Client: How does a binder cover exposed hydrophobic side chains when charged groups and open backbone lie right beside them? That is the problem at this site on small ribosomal subunit protein uS8 from Candidatus Woykebacteria.

The target is: MISDPIADMLTTIKNGYMAKKEVVRVPSSEFKKKLLKKLVDLEYIKSVIVDDSGKKIDIELLYRNSSPGIVRVKRISKPSLRVYVSKKRLPKVSLLSTIILSTPAGLLTAFEARGKGVGGEVICEVW

My starting minibinder, 73 residues long, is: DQNEEDLRAILAEFEKHFPNPPTEEELRAIAYNGYSPGYFRQVYAQLNPEQQAIYREILDRLAEVMDRILEEQ

Predicted structure:
């Protein structure tokens, strides 16, 4: 069994939306903070607050007209099998989903990565 | 020039089928800068299946223009 804390977090967020929760909580890590900030900037979630202890992150979920901010997640690169793409193999634009990559320039959407001319590890796709 | 013509056609399709289309300025910003707030996704989620098919077709055309613009850069 190989642990995947990022997949666990994404599943927790999706299940929170399915249960119509306002907030979900996950264990903190630096990578999670960066990914969650990207999701806030992309309006997939509303806000993120690290608790007083620094060990947990509270994730405020985003609804508009009762419509959840995220309806589906896909973990792409996993600890069991990493997935990397070159700049020439970056996916085509999609306006109903977002692919997020980890690159030397930080966490980028596929669109941003194409504009900067960098490839990277394909972290997830979010709808 | 072709990109601008296609964007105007895309805007016309939004205006033809939906009451609150993006502005021309918003559409151009999305196409050239890639800024994509949750607006399209959230509007799409509120549409019935027939409207979703039309909306998706328009968005696919916009995505093709965006792909072409990126290749030109």
């Amino acid at each position: 069994m190989i642990s995947d804390p990022i997949a666990d977090m994404l599943t927790t967020i999706k299940n929170g939306y399915m249960a119509k929760k306002e907030v979900v909580r996950v264990p903190s890590s630096e990578f999670k903070k960066k990914l969650l900030k990207k999701l806030v900037d992309l309006e997939y979630i509303k806000s993120v607050i690290v608790d007083d202890s620094g060990k947990k992150i509270d994730i405020e979920l985003l609804y508009r007209n009762s419509s959840p901010g995220i309806v589906r997640v896909k973990r792409i690169s996993k600890p069991s099998l990493r997935v990397y793409v070159s700049k020439k193999r970056l996916p085509k634009v999609s306006l109903l989903s977002t692919i997020i990559l980890s690159t030397p320039a930080g966490l980028l959407t596929a669109f941003e990565a194409r504009g900067k001319g960098v490839g990277g590890e394909v972290i997830c796709e979010v709808w | 020039d072709q990109n601008e013509e296609d964007l105007r056609a895309i805007l016309a399709e939004f205006e033809k089928h939906f009451p609150n289309p993006p502005t021309e300025e918003e559409l151009r910003a999305i196409a050239y800068n890639g800024y994509s707030p949750g607006y399209f996704r959230q509007v799409y989620a509120q549409l019935n299946p027939e409207q979703q098919a039309i909306y998706r077709e328009i968005l696919d055309r916009l995505a093709e223009v965006m792909d072409r613009i990126l290749e030109e850069q």

Consultant: Every structure and binding effect here is computed, with none measured. The binder's fourth helix lies across target V93, L95, L96 and F111, while its third helix reaches target L42, Y44 and R64. Each binder mutant is compared with the parent sequence, meaning the best design so far.

Client: What would you expect from A63L?

Consultant: Expect weaker binding. Binder A63, in the fourth helix, rests against target V93. Leucine keeps that contact, but binder M66 loses its packing on V93 and binder D67 its hydrogen bond to that residue's backbone. The extra bulk may displace its neighbours.

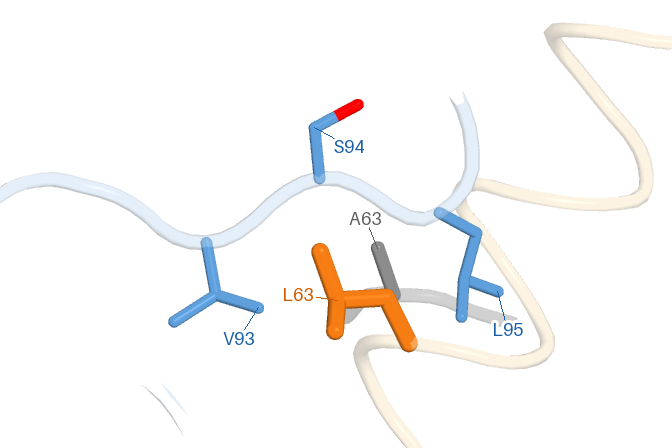
A63L beside target V93, S94 and L95, with the old side chain gray, the new one orange and target residues blue. These views use one predicted model apiece and draw its polar contacts as dashes; some don't hold up in repeat predictions, and the text doesn't count them.

Client: Tighter or looser binding after R41I+M66L?

Consultant: Much looser, by prediction. Binder R41, in the third helix, hydrogen-bonds to target Y44 and the L42 backbone, while binder M66 covers target V93, L95 and F111. The mutant has no reliable placement. Isoleucine cannot supply those hydrogen bonds, but either mutation could be responsible.

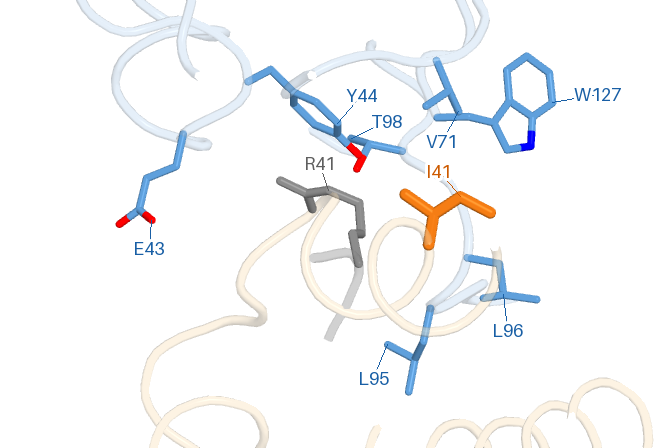
R41I near target Y44, V71 and L96.

Client: Would S36A raise or lower binding?

Consultant: Neither; predicted binding stays about level. This binder loop residue only grazes target L95 as serine or alanine, so the hydroxyl seems dispensable.

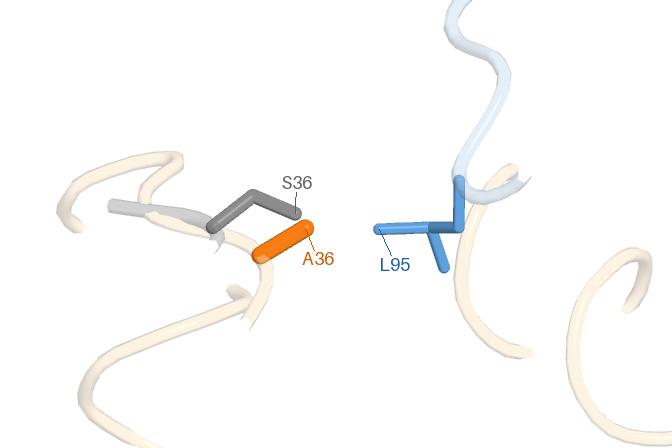
S36A beside target L95.

Client: Is binding diminished in G34N+R41W?

Consultant: Yes, greatly, in the prediction. Binder loop residue N34 gains a backbone hydrogen bond with target T109 and packs against F111. Binder W41 meets target V71, L96 and W127, but arginine's hydrogen bonds disappear and the binder shifts. The new packing apparently cannot compensate.

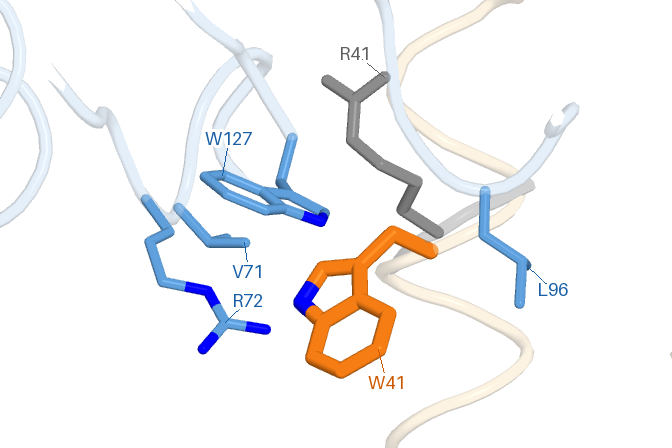
R41W near target V71, L96 and W127, with the old binder laid onto the new pose.

Client: Is A63D+D67Q harmful or helpful?

Consultant: Very harmful, as modelled, leaving no convincing bound arrangement. Aspartate at binder position 63 would put a charge against hydrophobic target V93, while glutamine at 67 gives up the salt bridge to target R114. Both could contribute.

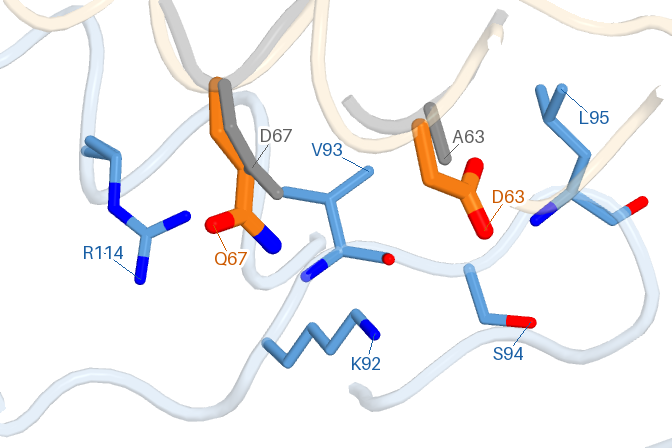
A63D and D67Q near target K92, V93 and R114.

Client: What happens with Q42Y+L59Y?

Consultant: Predicted binding deteriorates. In the third helix, binder Y42 trades a hydrogen bond to target R64 for one to N65. In the fourth, binder Y59 still covers target L95 and L96, but binder F40 and R41 lose their contacts with those leucines, perhaps through crowding.

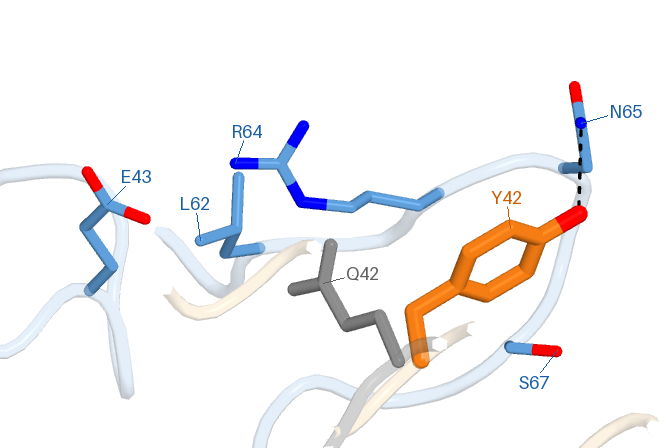
Q42Y near target R64, N65 and S67.

Client: What would you expect from L59H+L62R?

Consultant: Expect much weaker binding, with no dependable docking. Both binder leucines touch target L95, and position 59 also reaches target L96. Polar or charged replacements probably suit this greasy patch poorly.

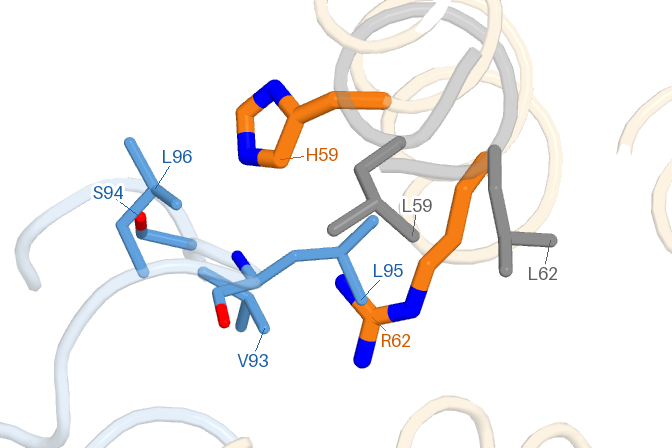
L59H and L62R near target L95 and L96.

Client: Tighter or looser after N33D+L70P?

Consultant: Far looser is the prediction, and the binder's placement becomes uncertain. Binder N33, in the second helix, only brushes target F111, whereas binder L70 lies against target F111 and R114. Proline may disrupt the fourth helix, though its effect is not isolated.

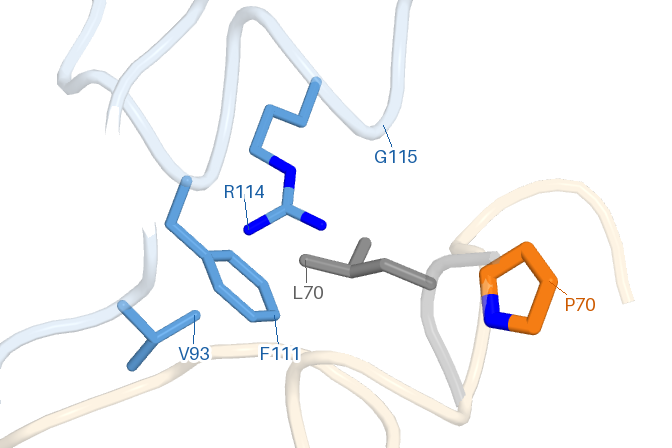
L70P near target F111 and R114, with the mutant laid onto the earlier design's pose.

Client: Would Y35K+S36A raise or lower binding?

Consultant: Raise it, the prediction says, so this becomes the parent sequence. Binder A36 now touches target E43, binder G38 makes a backbone-to-backbone hydrogen bond with target L42, and binder Y39 and R41 reach target R64 and V71, respectively. Position 35 has no lasting contact before or after. Since S36A alone is neutral, Y35K may act indirectly through the loop, possibly with alanine's help.

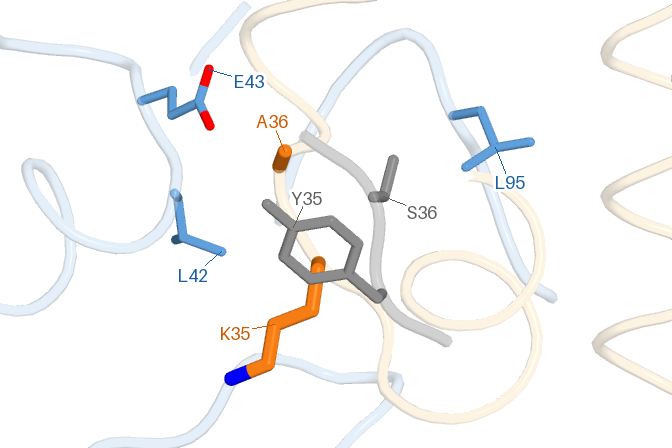
Y35K and S36A with target L42, E43 and L95.

Client: Is binding diminished in I30Y?

Consultant: Yes, predicted binding falls. Binder I30, in the second helix, skims target L95, while tyrosine finds no consistent partner. The salt bridge from binder E71 to target R114 also goes, for reasons the local contacts do not explain.

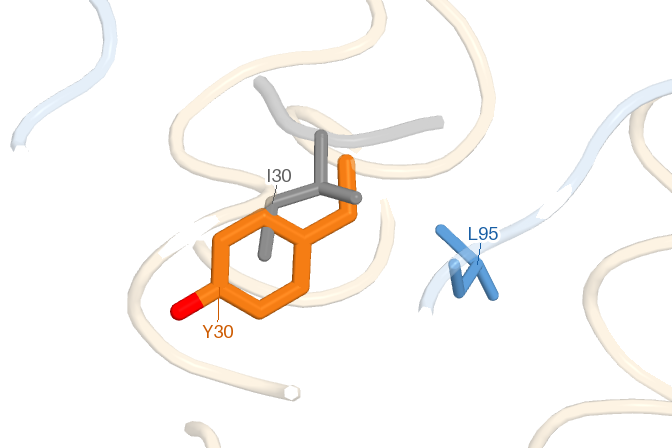
I30Y with target L95.

Client: Is E15R+Q42F harmful or helpful?

Consultant: Helpful, as modelled, and both mutations join the parent sequence. Binder Q42 hydrogen-bonds to target R64 and the backbone of target L62 and S67; phenylalanine instead packs against all three and G69. Binder R41 gains hydrogen bonds to the target's L42 and E43 backbone, although binder G38 loses its own. Position 15, in the first helix, makes no steady contact, so the ring is the likelier contributor, though that is unproven.

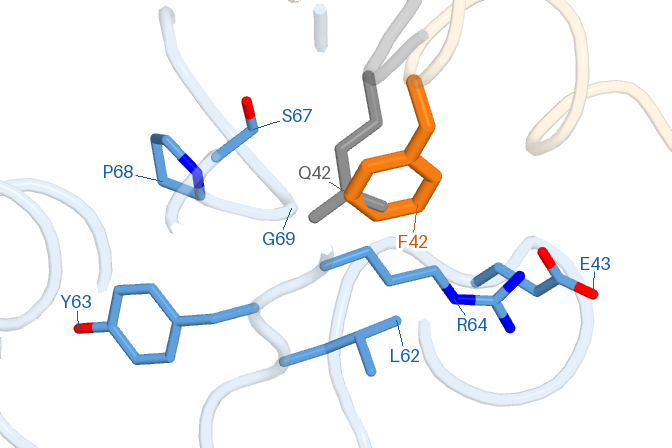
Q42F among target L62, R64, S67 and G69.

Client: What happens when the binder carries D67L?

Consultant: Predicted binding improves, and the mutation is carried forward. Aspartate's salt bridge to target R114 and hydrogen bond to the V93 backbone give way to leucine packing on target V93 and F111. Extending the fourth helix's hydrophobic face seems worth more than those polar bonds, which must compete with water.

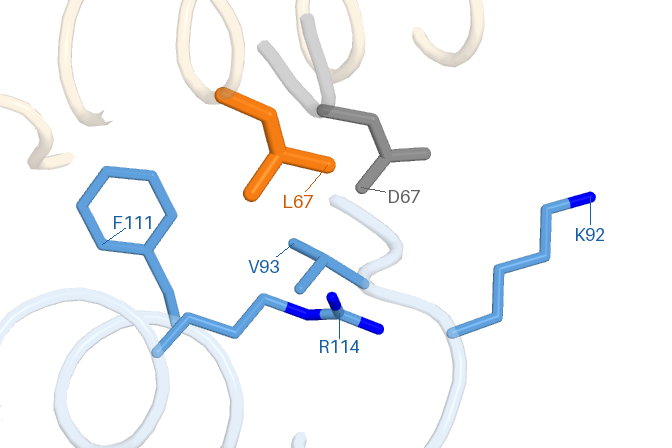
D67L near target V93, F111 and R114.

Client: What would you expect from N3D+F42Q?

Consultant: Expect much weaker binding. Binder Q42 hydrogen-bonds to target R64 and nearby backbone but lacks the ring's packing on target L62 and G69. Binder R41 also loses its bond to target E43. Position 3 has no steady contact, so suspicion falls mainly on removing the ring.

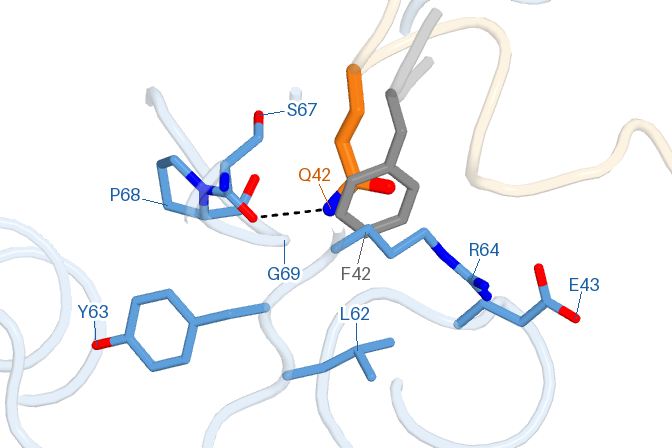
F42Q among target L62, R64, S67 and P68.

Client: Tighter or looser after G38L?

Consultant: Much looser, as computed. Binder G38, in the third helix, sits lightly against target L42 and E43. Leucine packs on E43, but binder R41 loses its bond to the target's L42 backbone and binder F42 leaves target L62. There seems to be little room for a side chain.

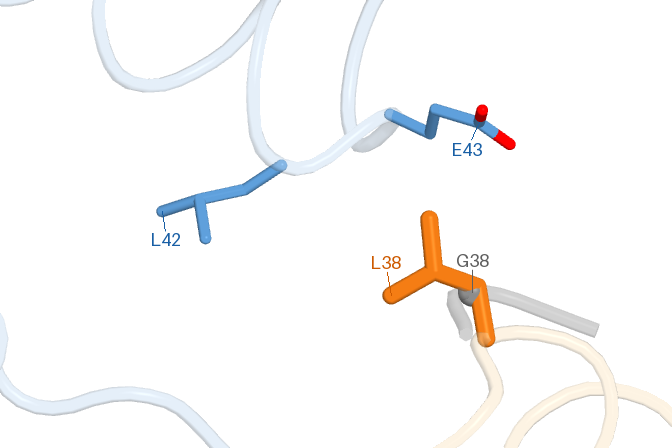
G38L beside target L42 and E43.

Client: Would Y44H+L59S raise or lower binding?

Consultant: Lower it, by prediction. Binder H44, in the third helix, keeps tyrosine's contact with target L96, but binder S59 reaches only L95 of the two target leucines. Smaller, more polar side chains probably cover this patch less well.

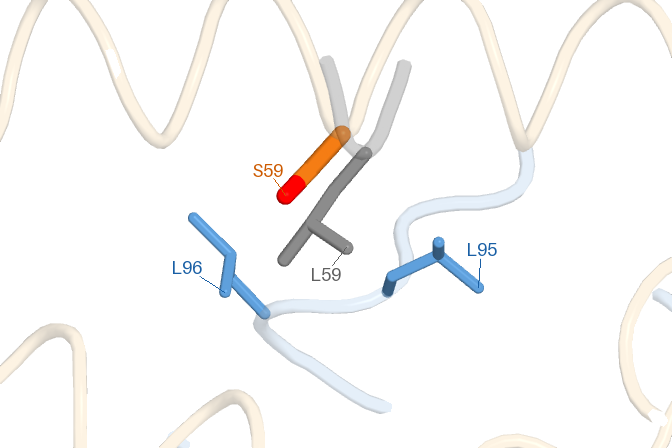
L59S beside target L95 and L96.

Client: Is binding diminished in L59V+A63F?

Consultant: Yes, a large drop is predicted. Binder V59 retains both target leucines, and binder F63 spreads from target L95 onto V93, S94 and F111. These contacts do not explain the loss, though A63L also suggests that bulk at 63 is unwelcome.

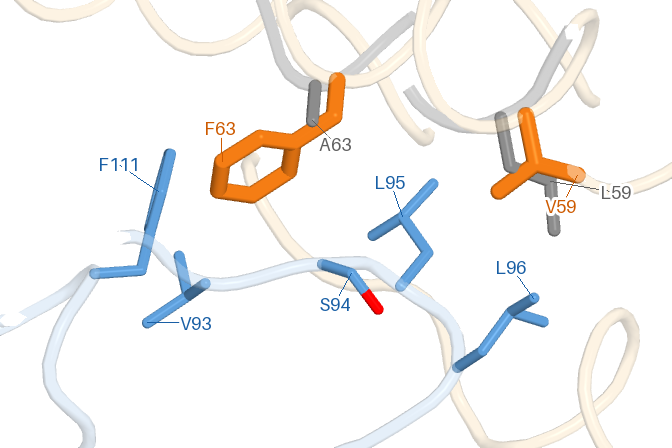
L59V and A63F near target V93, L95, L96 and F111.

Client: Is G38H harmful or helpful?

Consultant: Very harmful, in the prediction. Histidine packs against target L42 and E43 and hydrogen-bonds to the L42 backbone, yet binder Q46 loses its bond to target S67, and binder A63 leaves target L95. As with leucine, filling this space appears to disturb the fit elsewhere.

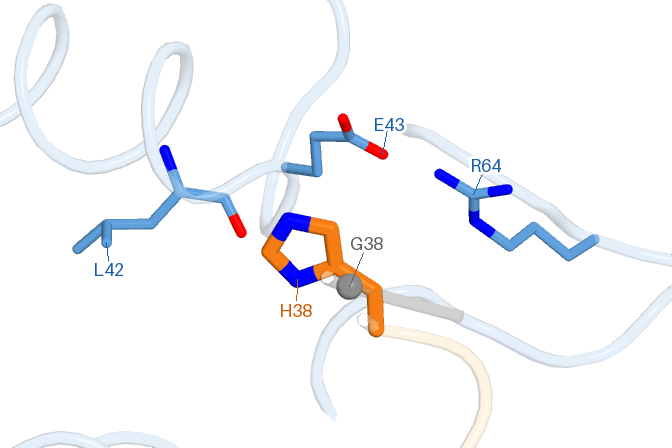
G38H near target L42, E43 and R64.

Client: What happens with A36S+F42R?

Consultant: Predicted binding deteriorates sharply. Binder R42 sits close to target R64, where like charges probably repel, and loses the ring's other packing. Binder S36 also makes less contact with target L95 than alanine now does, so the blame may be shared.

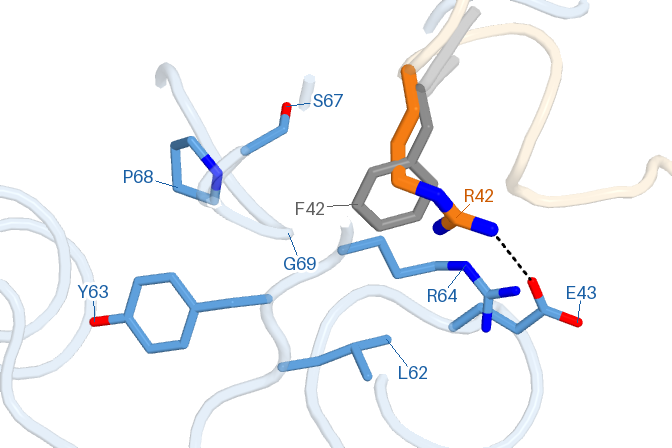
F42R among target L62, R64, S67 and G69.

Client: What would you expect from R41M?

Consultant: Expect much weaker binding. Methionine packs against target V71, L96 and W127 but cannot donate arginine's hydrogen bonds to the target's L42 and E43 backbone. Binder F42 and Q46 lose contacts too, suggesting that arginine helps hold the third helix in place.

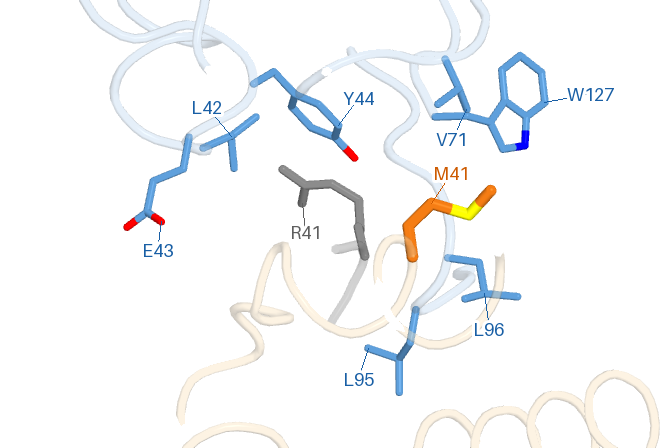
R41M near target L42, E43, V71, L96 and W127.

Client: Which design comes out best overall?

Consultant: The one carrying E15R+Y35K+S36A+Q42F+D67L, with a confidently modelled interface and far better predicted binding than the start.

Its sequence is: DQNEEDLRAILAEFRKHFPNPPTEEELRAIAYNGKAPGYFRFVYAQLNPEQQAIYREILDRLAEVMLRILEEQ

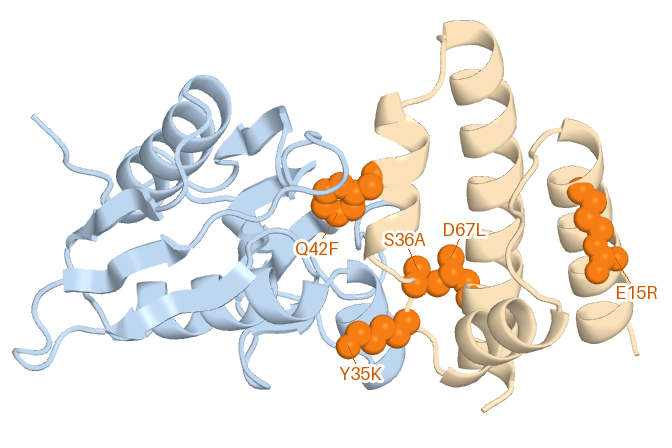
The whole final complex, with the target pale blue, the binder pale orange and side chains that differ from the start as orange spheres.

Client: So what does this target want from a binder?

Consultant: The predictions favor a continuous hydrophobic face over target V93, L95, L96 and F111. The binder supplies it with leucines at 59, 62, 67 and 70, methionine at 66, tyrosine at 44 and a small alanine at 63. On the binder's third helix, they favor arginine at 41 to bond with the target backbone, phenylalanine at 42 to lie against the loop around target R64, and glycine at 38 to allow a close approach.

They disfavor bulk at binder positions 38 and 63 and hydrophobic replacements for R41. On the less certain evidence of paired mutations, they also disfavor positive charge at 42, polar residues at 59, 62 and 63, and proline in the fourth helix. An added contact seems to help only when the rest of the interface can accommodate it.